Fitting a nanobody to a Coniophora puteana protein

The surface this nanobody covers is mostly helical, with loops at its edges, and it mixes hydrophobic side chains with polar and charged ones. It belongs to the methylated-DNA-[protein]-cysteine S-methyltransferase DNA binding domain-containing protein of Coniophora puteana.

The target sequence, possibly one domain of the protein: MRTNVEEFNLAVFGIIQLIPAQRVITCGHIANLIGMPKAARRVKEAVNFISHTTPPVPCHRVISTSGVVSTHGACPQSRALEADGISVSTGCVGELRVQVDKYGWFPDAKTLQAVRYCRPECATEWGS

The starting nanobody, 112 residues long: EVQLVESGGGLVQAGGSLRLSCVASGITSSLLFMAWYRQPPGNERDWVATITFTGTDYADSVKGRFTVSRDNAKNTLYLQMNSLEPEDTATYYCWDLLRNIWGQGTLVTVSS

Predicted structure:
Amino acid sequence: MRTNVEEFNLAVFGIIQLIPAQRVITCGHIANLIGMPKAARRVKEAVNFISHTTPPVPCHRVISTSGVVSTHGACPQSRALEADGISVSTGCVGELRVQVDKYGWFPDAKTLQAVRYCRPECATEWGS
Amino acid sequence: EVQLVESGGGLVQAGGSLRLSCVASGITSSLLFMAWYRQPPGNERDWVATITFTGTDYADSVKGRFTVSRDNAKNTLYLQMNSLEPEDTATYYCWDLLRNIWGQGTLVTVSS
């Protein structure tokens, strides 16, 4: 399915708002939820855009599939993860990592629907 | 700014059919993650059907009788309801999950 940039970013934005505290999701899993499993790079670009436009959305909870932590926006992702209670470790070559086995949250569409239904206060509009 | 308006409800005899519509208005054209819920008189809102980026899913009580579909050109979500039973009597709502926007509802009454 082809989705224009605004629709894609809105879908990514809506999903980010639903990530539970102390949990992380990968760009690849978000791409799967959107029905575009090969679009992990587009998801990463959308997360970066969103991190600069609308406070406060938990963009720090979106990580690479490998578990490596990257910097978004004006502050390091690792600092935001630690403030959230998500431990960040250092790998062999100094890269920052999150234990996806411990902190991962990988909902299917039904779980996402249930979470959204129970958390109606989350806003989906941004850029206004 | 974005609004959902349901229509097509009414009184129908058991065994009959009815098609509900949910029209989205506003500056966004995407109905990519939508659901139908219903609220029977005096009861809580119950899930009926979901249409997502990847497919459709239905509550067991309506599976095989109801079909959700979407017409993106008209920004309209549909619920085709066949073999209606008195237990299907409810106010039916459409829901845009990602925007968390609900319609006003349309009443369906199924008489025996």
């Amino acid at each position: 399915m082809r989705t224009n940039v605004e629709e894609f970013n809105l879908a990514v934005f809506g999903i980010i708002q639903l990530i539970p505290a102390q949990r992380v999701i990968t760009c690849g899993h978000i791409a799967n939820l959107i029905g575009m499993p090969k679009a992990a790079r587009r998801v990463k670009e959308a997360v970066n855009f969103i991190s600069h436009t609308t406070p406060p959305v938990p963009c720090h909870r979106v990580i690479s599939t490998s578990g490596v932590v990257s910097t978004h926006g004006a502050c390091p992702q690792s600092r935001a993860l630690e403030a959230d209670g998500i431990s960040v470790s250092t790998g062999c070559v100094g890269e920052l990592r999150v234990q996806v086995d411990k902190y991962g949250w990988f909902p299917d569409a039904k779980t996402l629907q249930a979470v959204r239904y129970c958390r109606p206060e989350c806003a989906t509009e941004w850029g206004s | 700014e974005v609004q959902l308006v349901e229509s097509g409800g009414g009184l129908v005899q058991a065994g009959g059919s009815l098609r509900l519509s949910c029209v989205a208005s506003g500056i966004t054209s995407s109905l990519l993650f939508m659901a139908w819920y219903r609220q029977p008189p005096g009861n809580e809102r119950d899930w009926v059907a979901t249409i997502t980026f990847t497919g459709t899913d239905y509550a067991d009580s309506v599976k095989g009788r109801f079909t959700v579909s979407r017409d993106n050109a008209k920004n309209t979500l549909y619920l085709q309801m066949n073999s209606l039973e008195p237990e299907d009597t409810a106010t039916y709502y459409c829901w845009d999950l990602l925007r968390n926007i609900w319609g006003q509802g349309t009443l369906v009454t199924v008489s025996s």

Numbering runs sequentially along each chain, not by an antibody scheme. All structures and binding changes here are computed, with nothing measured in a laboratory. Each round makes substitutions in the running best, which is initially the starting nanobody.

Round 1. Would I regret ordering Ser29Phe with Thr54Ile? Prediction: probably, as binding gets much worse. In the running best, Ser29 of CDR1 hydrogen-bonds to the target's Glu7, while Thr54 of CDR2 only grazes the target's Asn32 and Gly35. The variant cannot be placed reliably, so its contacts are unknown. A phenylalanine side chain cannot make that hydrogen bond, but either substitution could be responsible.

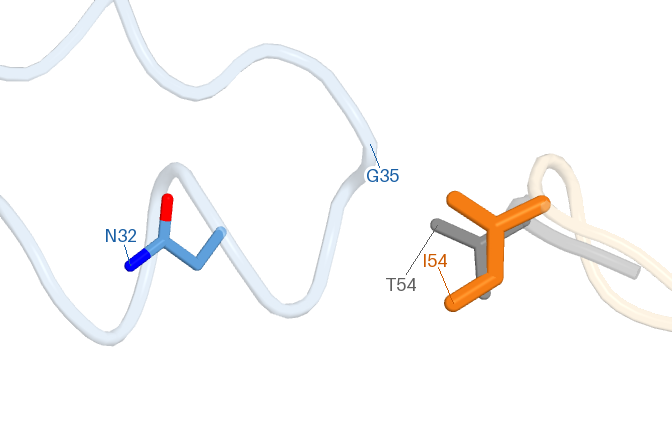
Thr54Ile on the earlier design's pose, with the old side chain gray, the new one orange, and the target's Asn32 and Gly35 blue. In every panel, a dashed line is a polar contact in that particular model; the discussion ignores those that don't recur across predictions.

Round 2. What would you expect Thr52Gln with Arg99Leu to do to binding strength? Prediction: probably weaken it greatly. The binder's Thr52 just brushes the target's Ala109, and Arg99 of CDR3 rests against the target's Thr124. No dependable complex emerges afterward. Leucine gives up arginine's reach and charge, and glutamine may need more room than threonine leaves.

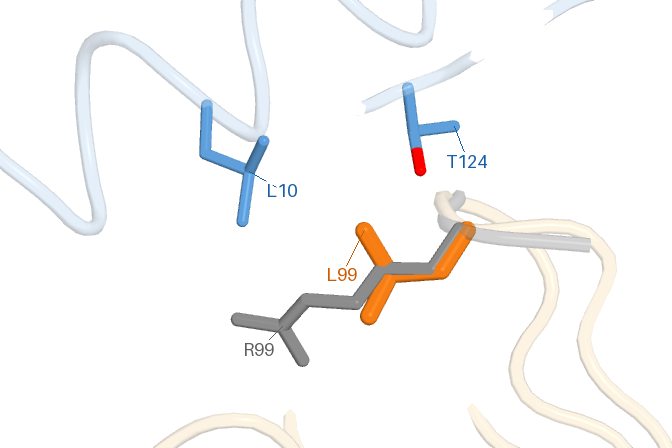
Arg99Leu on the earlier pose, with the target's Leu10 and Thr124.

Round 3. Should I expect Phe33Val with Arg99Val to leave binding intact, or change it? Prediction: change it, much for the worse. The binder's Phe33 lies against the target's Ala109 and Leu112, a hydrophobic patch suited to a broad ring. Valine may be too short to reach it, or to reach the target's Thr124 from position 99, though the variant's placement is too uncertain to check.

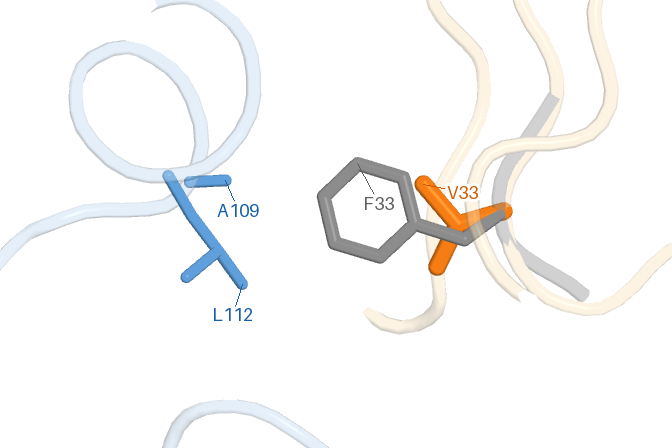
Phe33Val on the earlier pose, beside the target's Ala109 and Leu112.

Round 4. Is Thr50Gln with Arg99Ile a gain, a loss or neutral for binding? Prediction: a large loss. The binder's Thr50 both presses against and hydrogen-bonds to the target's Gln113. Glutamine can form hydrogen bonds too, but its extra length may spoil the geometry. With the binder's Arg99 also replaced and no trustworthy structure, the two effects cannot be separated.

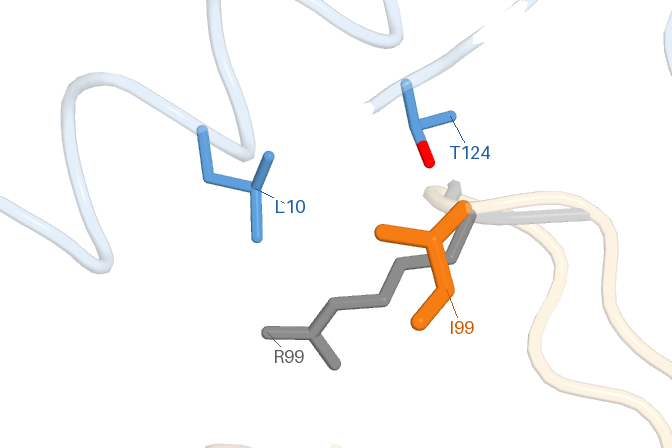
Arg99Ile overlaid on the earlier pose, with the target's Leu10 and Thr124.

Round 5. How does the Ser29Thr, Leu97Arg variant bind compared with the running best? Prediction: far more weakly. Leu97 of CDR3 nestles against the target's Gln113 and Arg116, so arginine here would plausibly bring like charges together. Threonine retains the hydroxyl that the binder's Ser29 offers the target's Glu7, but adds a methyl branch. The variant finds no convincing position, leaving both under suspicion.

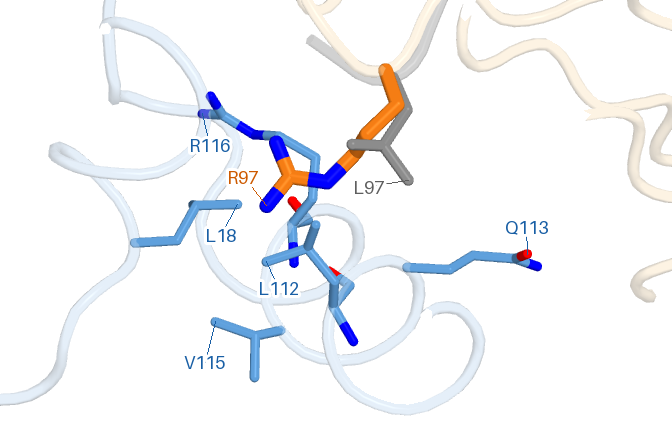
Leu97Arg on the earlier pose, among the target's Leu112, Gln113 and Arg116.

Round 6. Is Phe53Tyr with Leu98Pro an order I would regret? Prediction: probably, since binding falls sharply. The binder's Phe53 touches the target's Met1 and Ile34, and its Leu98 covers the target's Ala11 and Gly14. Such small helix residues leave room for a leucine. Proline may fill that room poorly and distort CDR3, while tyrosine adds a hydroxyl near hydrophobic partners. The new contacts remain unresolved.

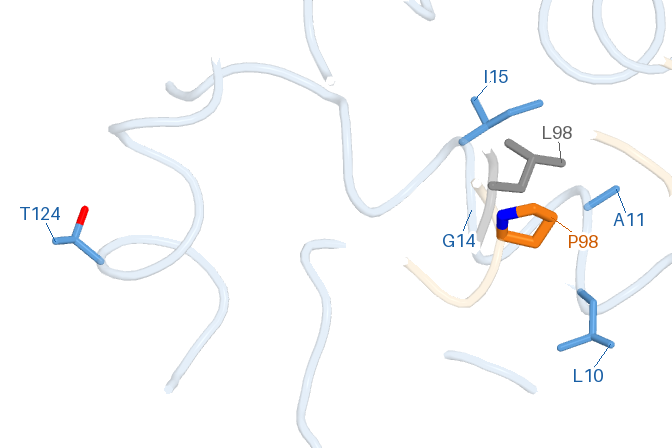
Leu98Pro with the target's Ala11, Gly14 and Ile15.

Round 7. What, if anything, should Trp95Ser with Arg99Leu do to binding? Prediction: probably weaken it severely. The binder's Trp95 lies against the target's Arg116 and Tyr117, good partners for a large aromatic ring. Serine presumably leaves most of that surface uncovered, although no reliable complex shows it. Arg99Leu also appears in round 2, so the tryptophan's removal cannot take all the blame.

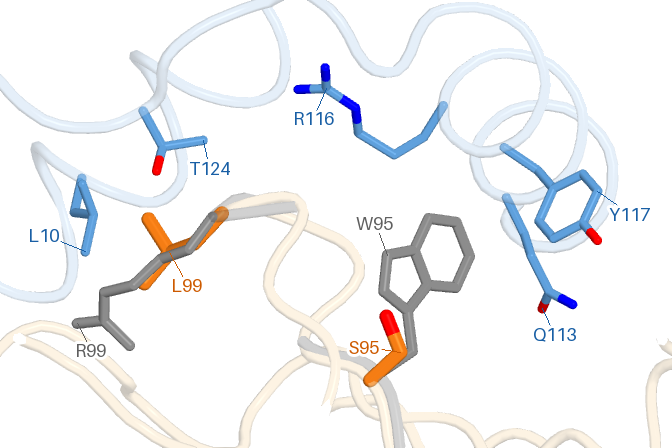
Trp95Ser and Arg99Leu on the earlier pose, with the target's Arg116, Tyr117 and Thr124.

Round 8. Will Ser30Lys with Arg99His preserve binding, or alter it? Prediction: alter it, greatly for the worse. The binder's Ser30 sits against the target's Glu7, so you might imagine lysine forming a salt bridge, while histidine offers a shorter, mostly neutral neighbor for the target's Thr124. Yet no credible arrangement appears, and the old contacts do not say why.

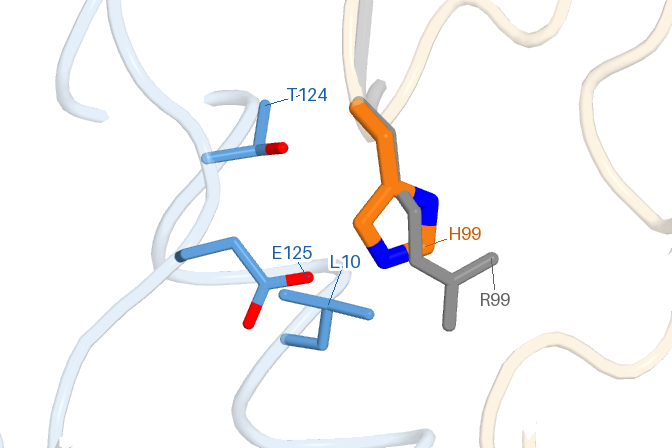
Arg99His on the earlier pose, with the target's Leu10, Thr124 and Glu125.

Round 9. Would you label Phe53Glu with Leu97Gln a gain, a loss or neutral? Prediction: a heavy loss of binding. Both substitutions make hydrophobic side chains polar, the first beside the target's Met1 and Ile34, the second beside its Gln113 and Arg116. Burying polar groups without good partners is costly, which may explain why the variant has no clear placement.

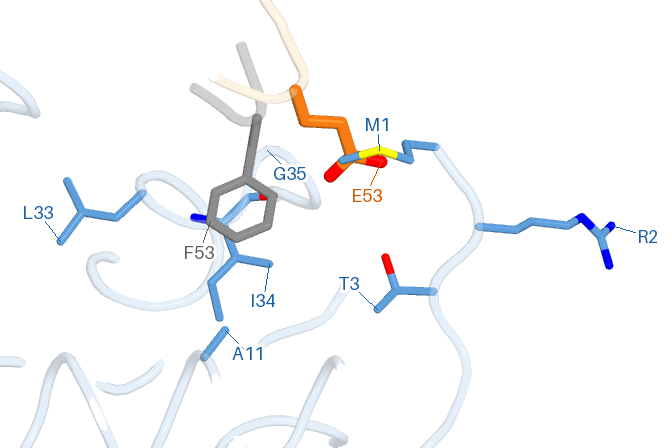
Phe53Glu on the earlier pose, near the target's Met1, Ile34 and Gly35.

Round 10. How does binding with Phe33His and Thr54Leu compare with the running best? Prediction: it is much weaker. Histidine keeps a ring at binder position 33, but a smaller, more polar one, probably less suited to the target's Ala109 and Leu112. Leucine adds bulk where the binder hardly meets the target's Asn32 and Gly35. The modelled complex is too doubtful to distinguish these explanations.

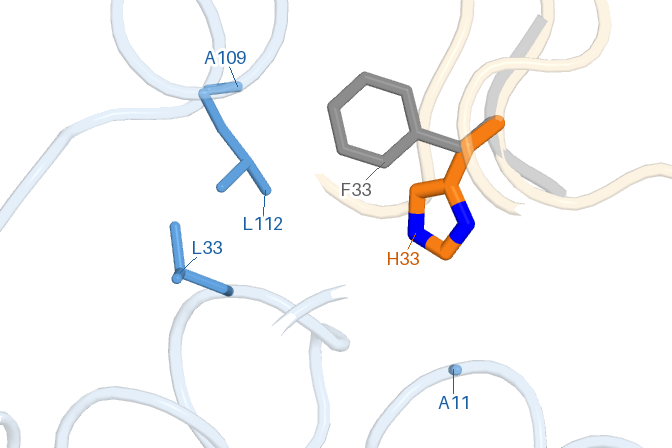
Phe33His overlaid on the earlier pose, with the target's Ala109 and Leu112.

Round 11. Would I be sorry to have ordered Ser30Tyr with Thr54Ile? Prediction: probably, because binding is far poorer. Tyrosine may crowd the spot where the binder's small Ser30 meets the target's Glu7, though there is no dependable structure to inspect. Thr54Ile recurs from round 1, again with a companion, so its own effect is unknown.

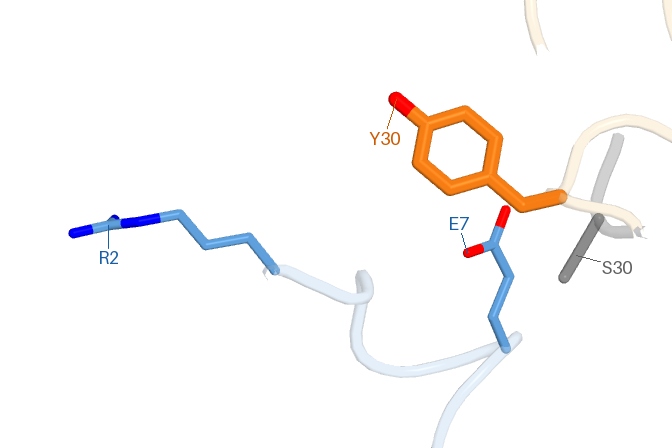
Ser30Tyr on the earlier pose, beside the target's Arg2 and Glu7.

Round 12. What would you expect of Leu97Arg together with Arg99Tyr? Prediction: probably much weaker binding. As in round 5, a positive charge replaces the leucine facing the target's Arg116, and the nanobody can no longer be positioned with confidence. Repulsion fits both results, but here the binder also trades the flexible arginine beside the target's Thr124 for a rigid ring.

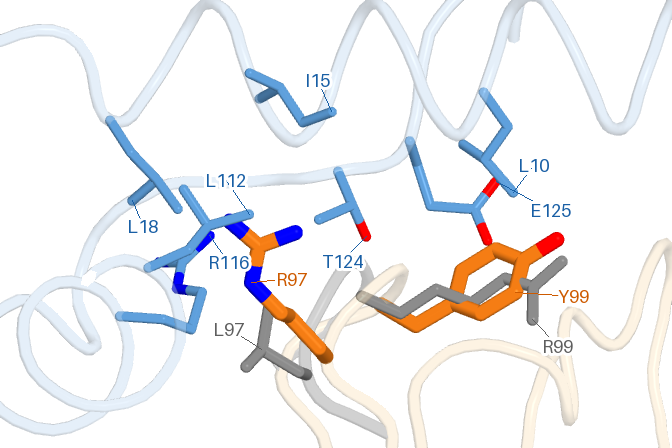
Leu97Arg and Arg99Tyr on the earlier pose, with the target's Leu112, Arg116 and Thr124.

Round 13. Should Phe33Gln with Asp57Gln leave binding as it is, or change it? Prediction: change it, much for the worse. The binder's Asp57 forms a salt bridge with the target's Lys110, which neutral glutamine cannot reproduce. The ring covering the target's Ala109 and Leu112 goes too. Either loss could matter, and the new contacts are uncertain. The starting nanobody remains the running best.

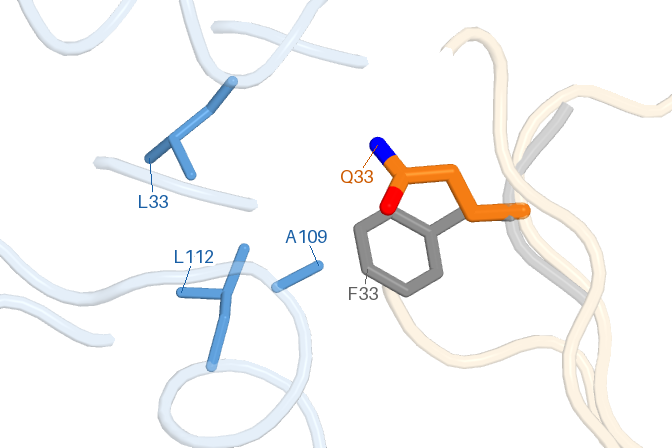
Phe33Gln on the earlier pose, with the target's Leu33, Ala109 and Leu112.

Round 14. Is Leu32Tyr with Phe53Leu a gain, a loss or neutral? Prediction: a gain in binding. The binder's Leu32 only skims the target's Thr3 and Glu7, whereas Tyr32 settles against the target's Phe8, Ala11 and Ile34. Binder position 53 shifts from the target's Met1 and Ile34 to its Gly35 and Met36. The tyrosine ring seems to cover a hydrophobic patch while the smaller leucine fits alongside, but neither earns the credit alone. Elsewhere, the binder's Thr28 now touches the target's Arg2 and hydrogen-bonds to its backbone, and the binder's Leu97 reaches the target's Leu112. The binder's Ser30 and Leu98 lose contact with the target's Glu7 and Gly14, respectively. Both substitutions are carried forward.

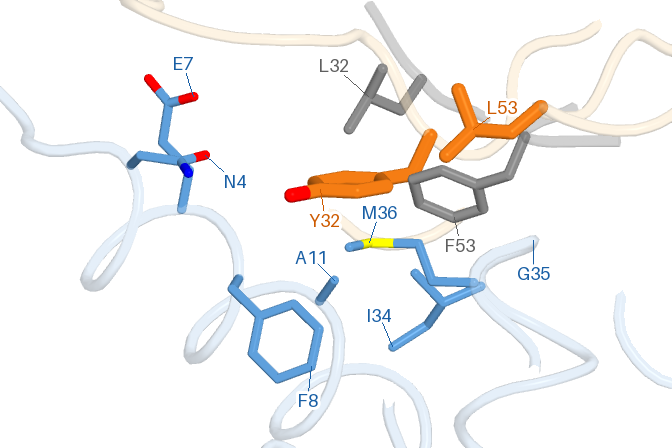
Leu32Tyr and Phe53Leu with the target's Phe8, Ala11, Ile34, Gly35 and Met36.

Round 15. How does the Phe33Leu, Asn100Ile variant bind compared with this running best? Prediction: far more weakly. The binder's Asn100 lies against the target's Arg116 and Ala123 and hydrogen-bonds to the backbone of its Pro120. An isoleucine side chain cannot supply that bond, and leucine may cover the target's Ala109 and Leu112 less well than a flat ring. No reliable complex is available to test either idea, and the pair is dropped.

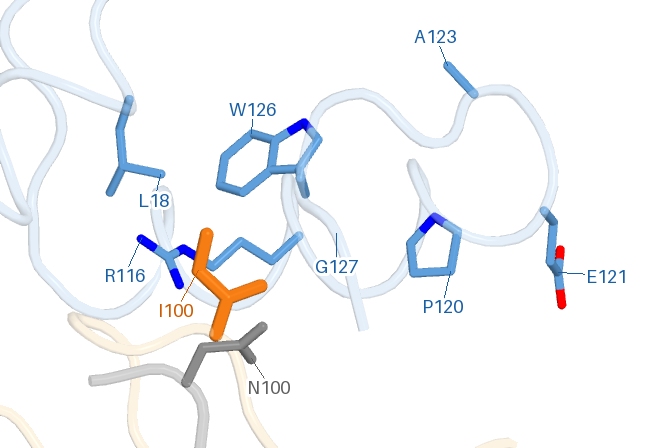
Asn100Ile with the target's Arg116, Pro120 and Ala123.

Round 16. Would I regret ordering Thr28Leu with Ser29Asp? Prediction: no, binding improves. Beforehand, the binder's Thr28 and Ser29 both hydrogen-bond to the target's Glu7, and Thr28 also touches the target's Met1 and Arg2, bonding to the latter's backbone. Afterward, Leu28 lies along the target's Arg2 and Thr3, while Asp29 meets the target's Asn4 and Glu7 and forms a salt bridge with its Arg42. The charge pair and new packing plausibly outweigh the lost hydrogen bonds, though their shares are unknown. Both substitutions join the running best.

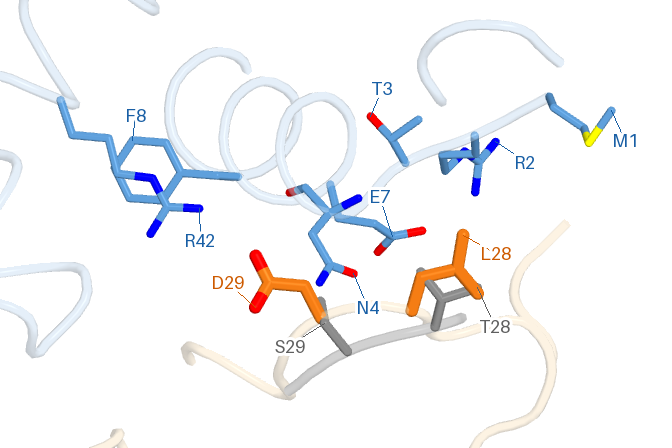
Thr28Leu and Ser29Asp with the target's Arg2, Thr3, Asn4, Glu7 and Arg42.

Round 17. What would you expect Ile27Trp with Leu53Ile to do to binding? Prediction: probably weaken it greatly. The binder's Ile27 scarcely reaches the target's Glu7, and tryptophan only grazes that residue and the target's Arg2. Where Leu53 sits firmly against the target's Gly35 and Met36, isoleucine merely brushes them and the neighboring Ile34. The binder's Leu28 also loses the target's Arg2, and Asp29 loses both its contact with the target's Glu7 and its salt bridge to Arg42. Tryptophan may displace CDR1, or isoleucine's branch near the backbone may fit poorly. Neither is kept.

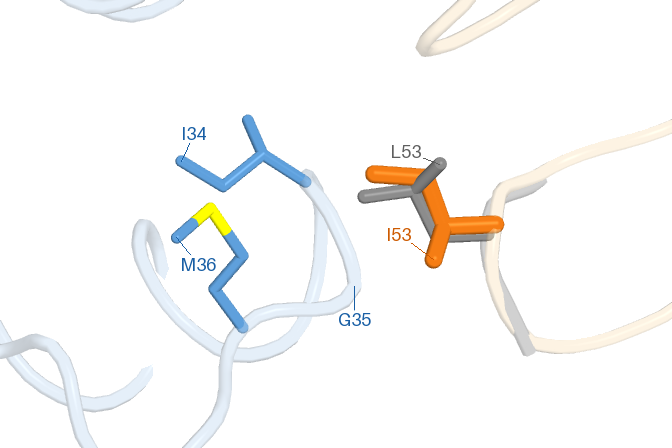
Leu53Ile with the target's Ile34, Gly35 and Met36.

The best design overall comes from round 16 and carries Thr28Leu, Ser29Asp, Leu32Tyr and Phe53Leu. It is predicted to bind far better than the starting nanobody, with moderate confidence in the modelled interface.

Its sequence: EVQLVESGGGLVQAGGSLRLSCVASGILDSLYFMAWYRQPPGNERDWVATITLTGTDYADSVKGRFTVSRDNAKNTLYLQMNSLEPEDTATYYCWDLLRNIWGQGTLVTVSS

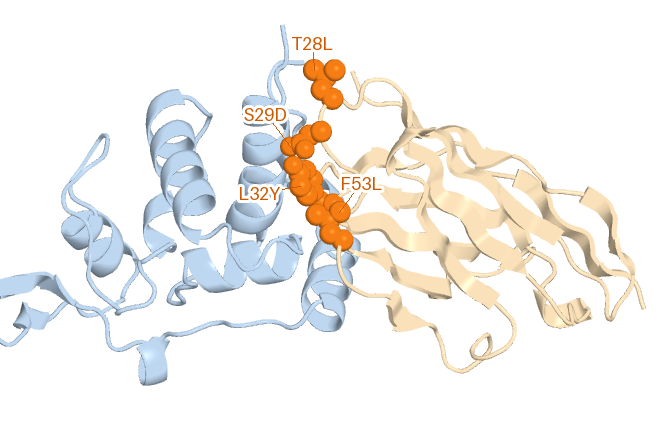
The whole final complex, with the target pale blue, the binder pale orange and side chains that differ from the start as orange spheres.

So what does this target want from a binder? Because the substitutions come in pairs, preferences at single positions are inferences. In CDR1, the predictions favor leucine at 28 along the target's Arg2 and Thr3, aspartate at 29 facing its Arg42, tyrosine at 32 on its patch of Phe8, Ala11, Ile34 and Met36, and phenylalanine at 33 over its Ala109 and Leu112. In CDR2, they favor a short hydrogen-bonding threonine at 50 for the target's Gln113, with leucine at 53 and threonine at 54 against the loop around its Gly35.

The favored CDR3 is the original one. It has an aromatic Trp95 against the target's Arg116 and Tyr117, hydrophobic Leu97 and Leu98 against the target's helices, and a polar Asn100 bonding to the target's backbone. Its Arg99 forms a salt bridge with the target's Glu7 in the final model. The nanobody's framework aromatics Tyr37, Trp47 and Trp102 complete the cover over the target's Lys110, Gln113 and Tyr117.

The predictions disfavor pairs that shrink the binder's side chains at 33 or 95, put polar or charged residues at 97, place proline at 98, or replace Arg99 or Asn100. They also counsel against assuming that similar side chains are interchangeable, since even leucine to isoleucine at 53 accompanies a large predicted loss.